Client: A phenylalanine sits on a helix at the heart of this site, with leucines and a valine close by. The target is a TerB family tellurite resistance protein from Vibrionaceae, and the design is a three-helix minibinder of 64 residues.

The target sequence: MLDILDIINEATKEANSFENHAAKDLSLEERLLYLQGIALVMNADGMIHPEEKEFIRILIKSFEMDESILESVVEFAQCPDKDTVQAFFRTFRRRPISQLFLFDALVMTRRDENVDERENAVVDKIAEQLEVLKGL

The starting design: EEISEEEELIKIGDRVAKFLSQYASLGNLELLKEILEFAKKNGFSKYFISAVERFIKLFEEAQQ

Predicted starting complex, target first:
Amino acid sequence: MLDILDIINEATKEANSFENHAAKDLSLEERLLYLQGIALVMNADGMIHPEEKEFIRILIKSFEMDESILESVVEFAQCPDKDTVQAFFRTFRRRPISQLFLFDALVMTRRDENVDERENAVVDKIAEQLEVLKGL
Amino acid sequence: EEISEEEELIKIGDRVAKFLSQYASLGNLELLKEILEFAKKNGFSKYFISAVERFIKLFEEAQQ
Repeated sequence: MLDILDIINEATKEANSFENHAAKDLSLEERLLYLQGIALVMNADGMIHPEEKEFIRILIKSFEMDESILESVVEFAQCPDKDTVQAFFRTFRRRPISQLFLFDALVMTRRDENVDERENAVVDKIAEQLEVLKGL
Repeated sequence: EEISEEEELIKIGDRVAKFLSQYASLGNLELLKEILEFAKKNGFSKYFISAVERFIKLFEEAQQ
């Protein structure tokens, strides 16, 4: 069984959080941008599914942030402001942590058999703009 | 600095390996192959790619 529910069940089996997620060491502003980016990917088809909301909640807990921010993260993804999107790319472009962001996005978009191809296209576009490749 | 960046890339590879052990209990070889293809296409670090390749091989051996 290879869907988003399985990922959530595995991630929450004892702790409701990922152990030692490297992004938890980012600043508060950077962690928020990371979460907003994940939510943007998941909202690519115009809806964040309940399973995807749960994944975002698990990330919030993994980042040692207040779970009350979930609604604001979801609202951002539904009506994103240009300045925040630009800040996301400015913050993460060419950073090693961007590999982990894309890994999280891939797991959520490509494990779920019901995932819309628009989500996959958004992940591909974000990867291009993050310029994870540095020629090294 | 270059040493700091290389150390960060190694840490990302180690963290991916740890995450794969959490996800790998789901037994999804096809997802791992898709992740590997995406990572190679987008030029992820050799440490990331090696972590994914290692789990693919372990899963293939375990399925025999």

How do the two meet?

Consultant: Every structure and outcome here is a computed prediction, untested by experiment. That phenylalanine is the target's F103, and the binder surrounds it with F19, L20, Y23, I35 and F48. The binder's first helix also covers target P96 and I97, while its second lies along target L102 and L106.

Client: What happens with R15N in the binder's first helix and F44Y in the loop after the second?

Consultant: The variant is predicted to bind worse. R15 forms a salt bridge with target D25, hydrogen bonds to the backbone of target N20 and touches A22, while F44 rests against target Q99, L102 and V132. The variant cannot be placed reliably. Asparagine lacks arginine's reach and charge, and tyrosine brings a hydroxyl to a largely nonpolar patch, so either could be responsible.

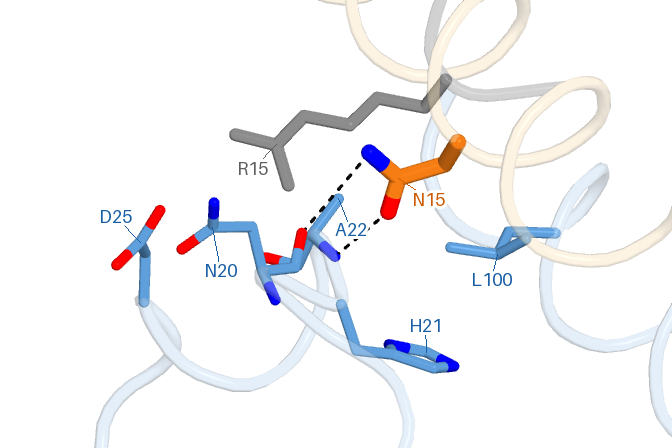
R15N near target N20, H21, A22 and D25, with the old side chain gray, the new one orange and target residues blue. The close-ups each come from a single predicted structure, whose polar contacts are dashed; the text follows the consensus of the predictions, so the two can differ.

Client: And I12T in the first helix, with N28E in the following loop?

Consultant: Predicted binding is weaker. I12 lies against target P96 and I97, whereas N28 only grazes target L2. No dependable arrangement emerges for the variant. A smaller, polar threonine probably suits that hydrophobic surface poorly, though the added charge may also matter.

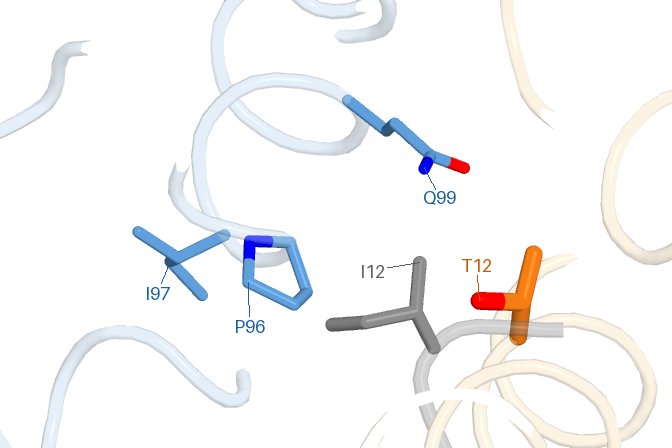
I12T overlaid on the earlier design's pose, beside target P96, I97 and Q99.

Client: How about I35V and F38Y, both in the second helix?

Consultant: That pair is predicted to bind worse. I35 touches target F103 and L106, and F38 nestles among target L102, L106, V123 and A127. Where the replacements sit is uncertain. Valine may leave a gap, and tyrosine's hydroxyl may be costly to bury.

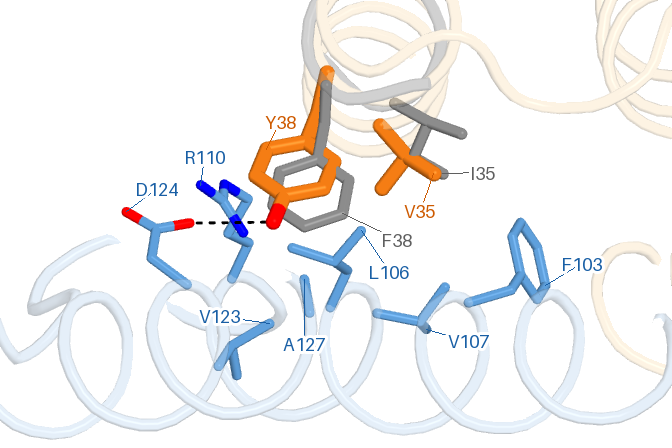
F38Y and I35V with target F103, L106, V123, D124 and A127.

Client: What does V16I do by itself in the first helix?

Consultant: It weakens predicted binding. V16 only brushes target F103, and the variant has no trustworthy placement. The extra carbon might crowd its neighbours, but the contacts do not explain the result.

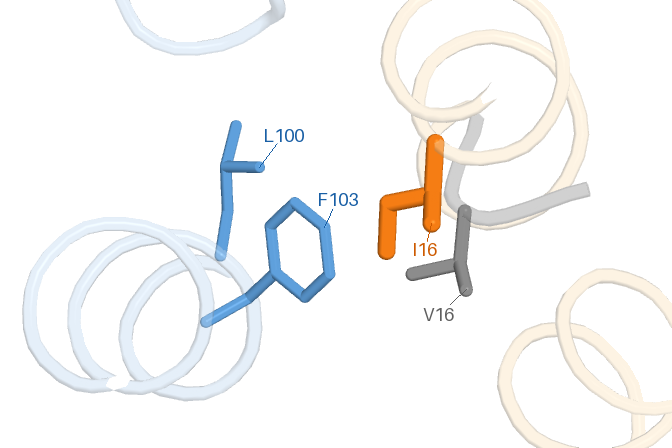
V16I beside target L100 and F103.

Client: What about I12V?

Consultant: This too is predicted to bind worse, and its position on the target is unresolved. Valine keeps isoleucine's branching and hydrophobic character but is a carbon shorter, which suggests that covering target P96 and I97 takes reach as well as a nonpolar surface.

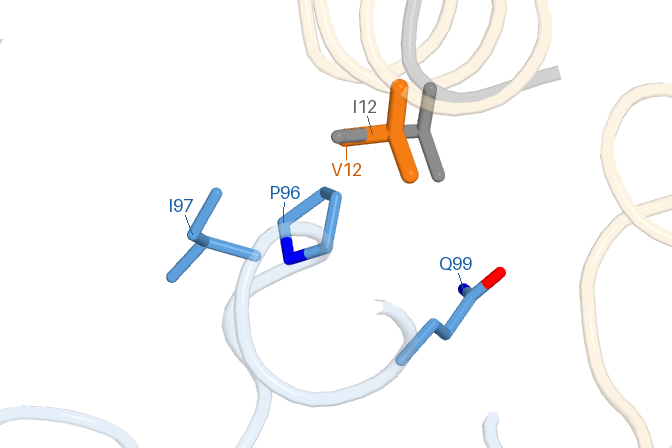
I12V next to target P96, I97 and Q99.

Client: And I35F?

Consultant: Predicted binding is weaker, so the starting sequence remains the best design so far. Isoleucine fits against target F103 and L106, while phenylalanine yields no convincing complex. A rigid ring may be too bulky for that space.

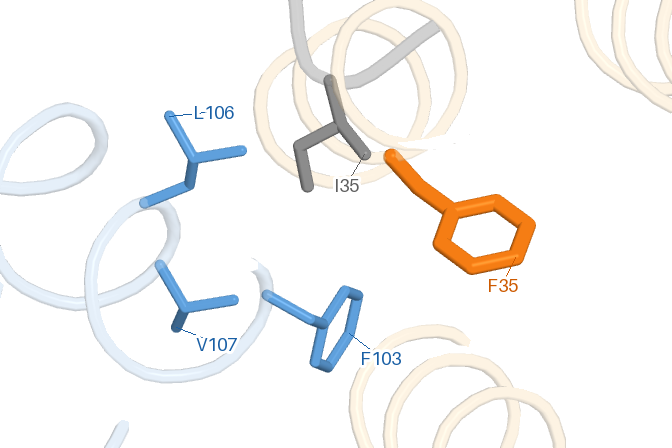
I35F superimposed on the earlier design's pose, with target F103, L106 and V107.

Client: What comes of N42H, at the end of the second helix?

Consultant: The variant is predicted to bind better and becomes the best design so far. N42 hardly reaches target A127, V132 and L133, but histidine rests on A127 and hydrogen bonds to target D124. Binder K41 also gains a salt bridge with D124, although binder L26 loses contact with target E10. Histidine offers a flat ring and a hydrogen bond donor, which plausibly suits an alanine beside an aspartate.

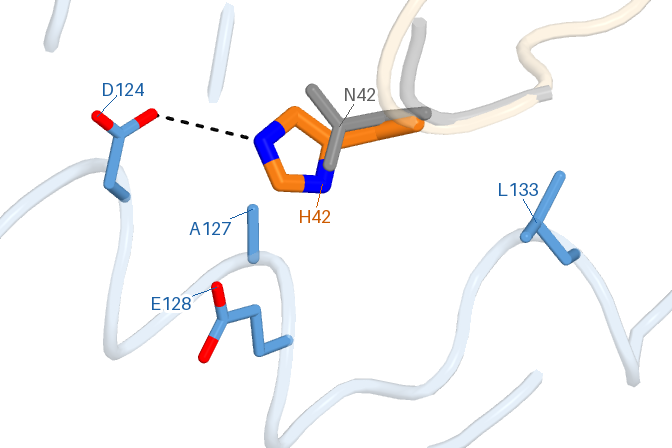
N42H among target D124, A127, E128 and L133.

Client: With H42 carried forward, what about E34L in the second helix and F48I in the third?

Consultant: Predicted binding is much weaker. E34 makes a salt bridge with target R110, and F48 lies against target Q99 and F103. The new contacts are unclear, but leucine cannot pair with a charge and isoleucine lacks the broad aromatic face. Either loss could account for it.

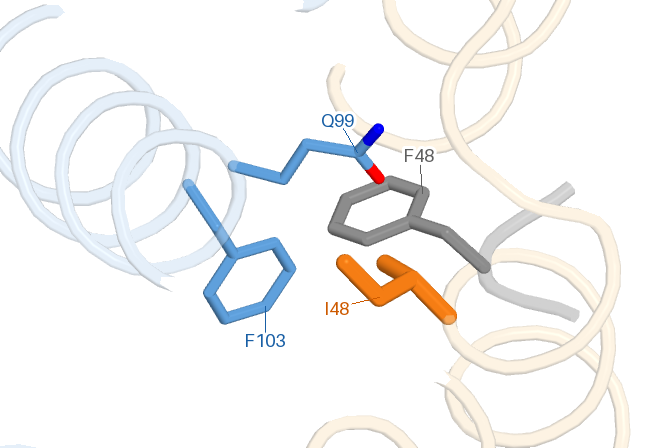
F48I facing target Q99 and F103.

Client: Suppose Y23V in the first helix is combined with I35V?

Consultant: That variant is predicted to bind far worse. In the best design so far, Y23 touches target I7 and A11, and I35 meets target F103 and L106. With both shortened, no reliable binding position appears. Lost packing is a reasonable inference, though the two effects cannot be separated here.

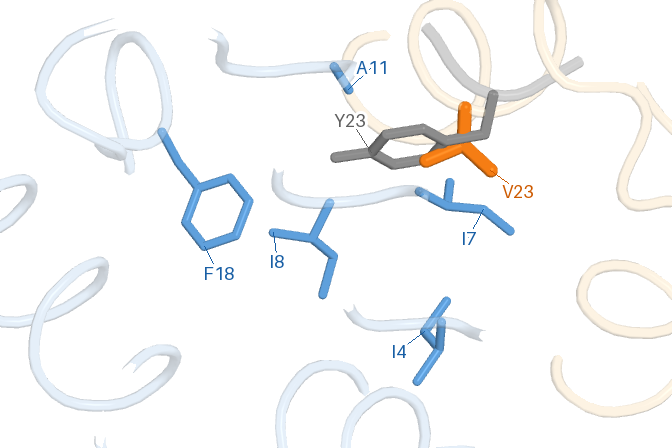
Y23V near target I4, I7, I8, A11 and F18.

Client: How does I12E fare with G43K, just past the second helix?

Consultant: Predicted binding falls sharply. I12 covers target P96 and I97, G43 skims target V132 and L133, and the variant's placement is uncertain. Glutamate would put a charge against hydrophobic groups, while replacing glycine could strain the loop.

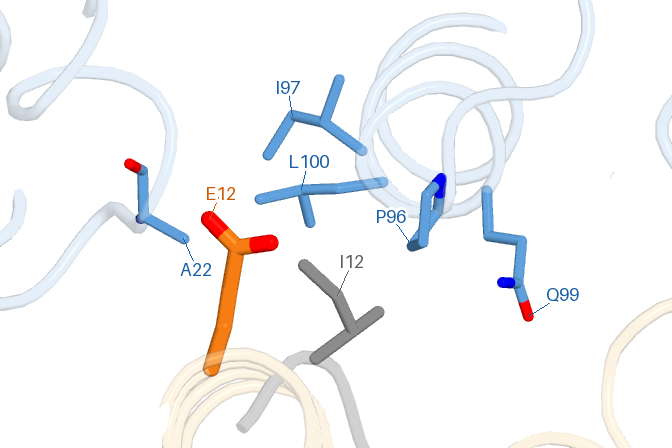
I12E laid onto the earlier design's pose, near target A22, P96, I97 and L100.

Client: What about R15L and F19L, a turn apart on the first helix?

Consultant: Predicted binding is about the same, and neither substitution is kept. L15 gives up arginine's salt bridge to target D25 and its hydrogen bonds to the backbone of target N20 and H21, but still touches H21 and A22 and adds target L100. L19 retains target F18 and F103 while losing H21. New hydrophobic contact may offset the lost polar bonds.

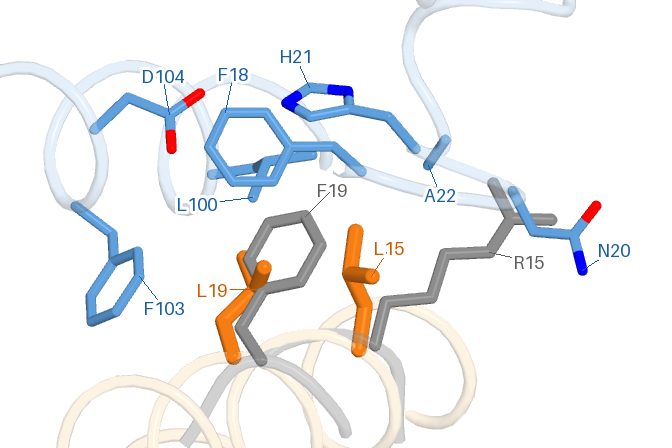
R15L and F19L with target F18, N20, H21, A22, L100 and F103.

Client: And I12F, with L32F in the second helix?

Consultant: This variant is predicted to bind far better, and both substitutions enter the best design so far. F12 keeps target P96 and I97 and extends to A22 and L100. The binder shifts: its F19 trades target F18 and F103 for N20 and A22, and its Q22 hydrogen bonds to the backbone of target E19. The larger ring seems to span a patch that isoleucine only partly covers, consistent with I12V. Binder position 32 has no consistent target contact before or after, but could contribute through the binder's own packing.

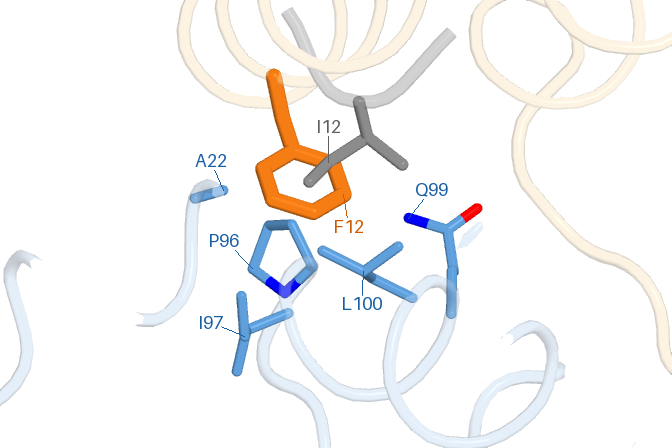
I12F beside target A22, P96, I97, Q99 and L100.

Client: From that design, what does Y23F do?

Consultant: It makes predicted binding much weaker. Y23 now lies against target F18, F103, D104 and V107, and hydrogen bonds to D104. Phenylalanine keeps F18 and F103 and picks up target I7, but loses D104 and V107. The binder also moves, drawing its Q22 off target E19 and its S25 off target A11. Since only a hydroxyl is removed, that hydrogen bond probably helps set the helix's position.

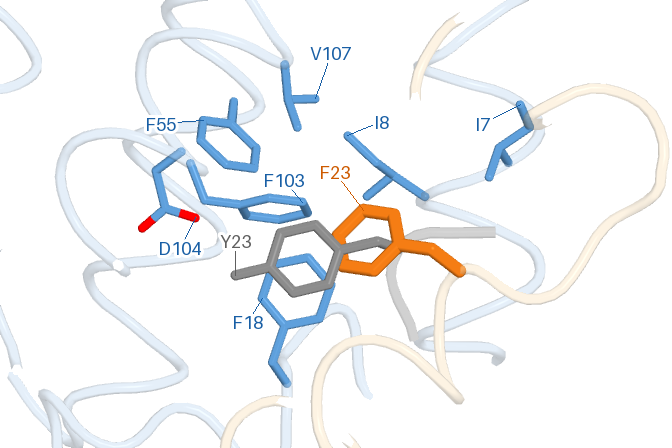
Y23F with target I7, F18, F103, D104 and V107.

Client: What about E8I in the first helix and L58Y in the third?

Consultant: The pair is predicted to bind far worse. E8 leans on target P96, and L58 sits against target L2, D3 and I7. The variant settles into no credible position. Tyrosine might crowd the target's N-terminal segment, or isoleucine might fit poorly where the flexible glutamate lies.

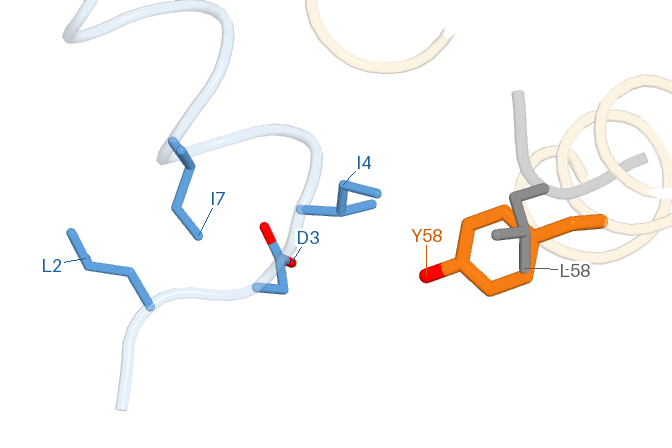
L58Y alongside target L2, D3, I4 and I7.

Client: How do K18M and A24V in the first helix turn out?

Consultant: Predicted binding is far weaker. Neither lysine nor methionine at 18 holds a lasting target contact. A24 tucks against target E10 and A11, contacts that valine fails to keep. Binder S25 also loses target A11, and binder A62 loses target I7. A branched side chain may prevent the close approach alanine allows, although K18M could share the blame.

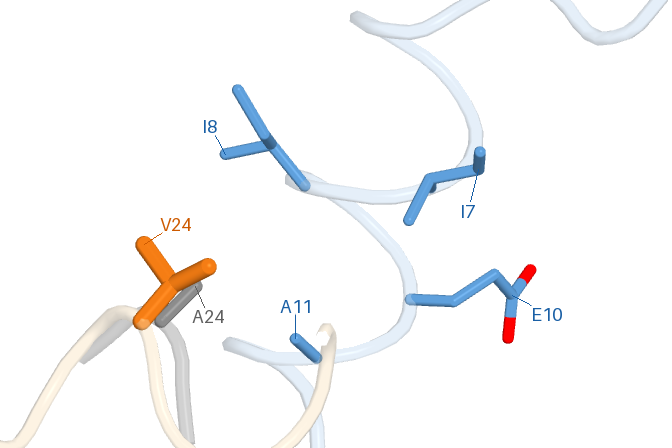
A24V near target I7, I8, E10 and A11.

Client: And A17Y with F19Y, on the same helix?

Consultant: Together they are predicted to bind much worse. A17 just brushes target L2, and Y17 finds no stable partner. F19 touches target N20, H21, A22 and L100; Y19 loses A22, adds target F18 and F103, and hydrogen bonds to target D104. Meanwhile the binder shifts, its Y23 loses the bond to D104 and its Q22 loses the bond to target E19. The tyrosines at 19 and 23 may compete for one acceptor, though the bulk at 17 could also matter.

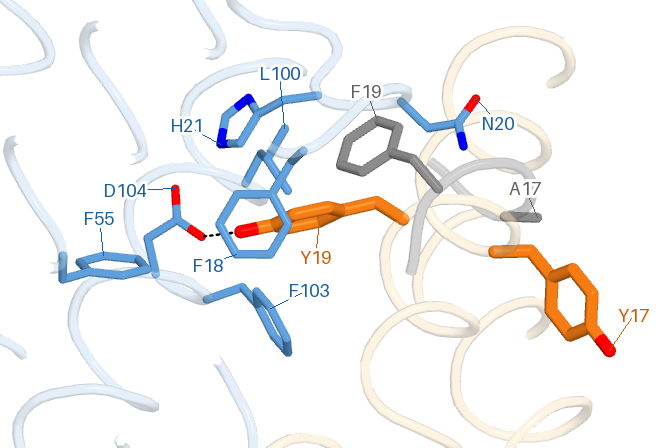
F19Y and A17Y with target F18, N20, H21, L100, F103 and D104.

Client: What happens with R15K and F44D?

Consultant: Predicted binding drops steeply, leaving no well-defined complex. Lysine keeps a charge for target D25 but may not reproduce arginine's bonds to the backbone of target N20 and H21. Aspartate would replace a ring with a charge beside target Q99, L102 and V132. The earlier tolerance of R15L with F19L makes F44D the likelier cause, without isolating it.

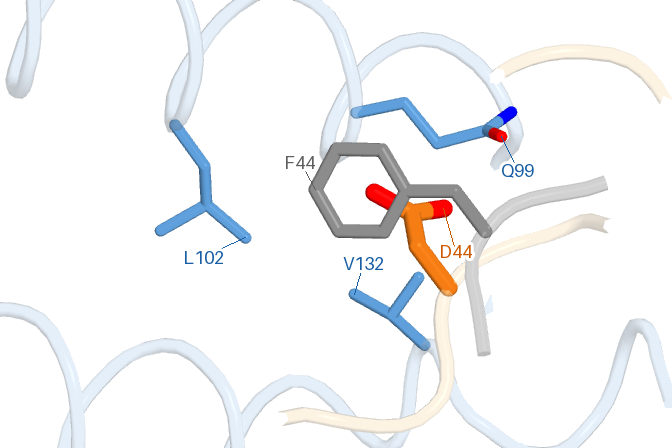
F44D overlaid on the earlier design's pose, beside target Q99, L102 and V132.

Client: What does I35V do on its own?

Consultant: It is predicted to bind far worse. I35 now reaches target F103, L106 and V107, while valine reaches only the first two. The binder repositions, separating its F19 from target A22 and its Q22 from target E19. Taken with I35F, this suggests a space closely matched to isoleucine.

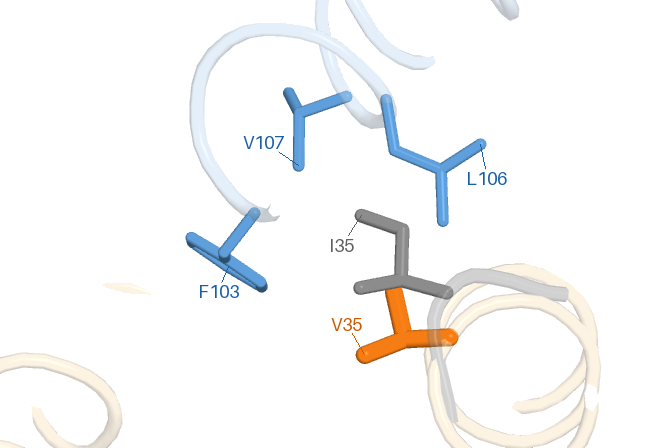
I35V facing target F103, L106 and V107.

Client: And F55Y in the binder's third helix?

Consultant: Predicted binding is much weaker. Binder F55 rests on target I7, whereas tyrosine keeps no regular target contact. As the binder shifts, its F19 leaves target N20 and A22, and its Q22 loses the hydrogen bond to target E19. The hydroxyl probably suits this nonpolar spot poorly.

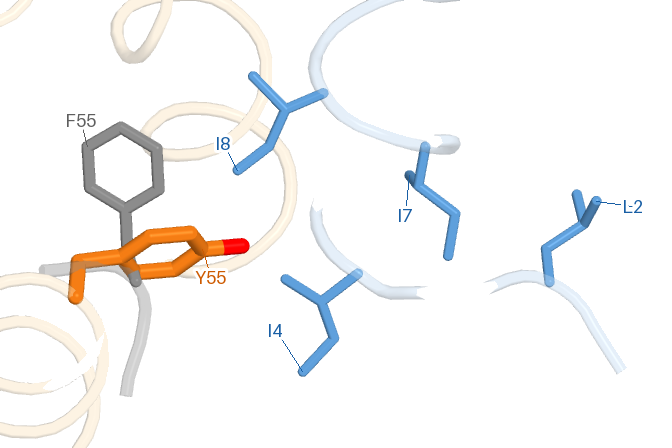
Binder F55Y near target L2, I4, I7 and I8.

Client: Which design comes out best overall?

Consultant: The one carrying I12F, L32F and N42H. It is predicted to bind far better than the start, with a confidently modelled interface.

Its sequence: EEISEEEELIKFGDRVAKFLSQYASLGNLELFKEILEFAKKHGFSKYFISAVERFIKLFEEAQQ

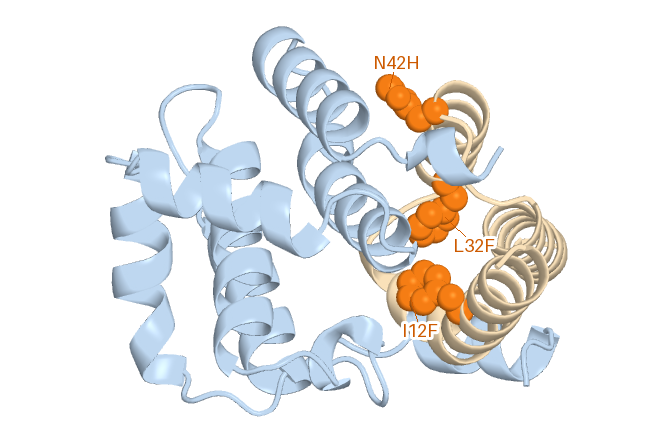
The whole final complex, with the target pale blue, the binder pale orange and the side chains that differ from the start as orange spheres.

Client: So what does this target want from a binder?

Consultant: The predictions favor closely fitted hydrophobic side chains, supported by well-placed polar bonds. At binder position 12 they favor a large nonpolar group spanning target A22, P96, I97 and L100, though phenylalanine appears only together with L32F. They prefer isoleucine at 35 against target F103, L106 and V107, and phenylalanine at 55 against target I7. Binder A24, F38, F44, F48 and L58 extend the packing, but the evidence for each comes from paired substitutions.

For polar contacts, they favor binder Y23 bonding to target D104, and binder H42 and K41 engaging target D124. Binder R15 and F19 are more negotiable, since leucines at both leave predicted binding similar.

They argue against shrinking 12 or making it polar, resizing 35, removing the hydroxyl at 23 or adding one at 55, and even V16I at a position of slight contact. A new contact is best judged along with what it displaces, because in these models a change of one hydroxyl or methyl group can move the whole binder.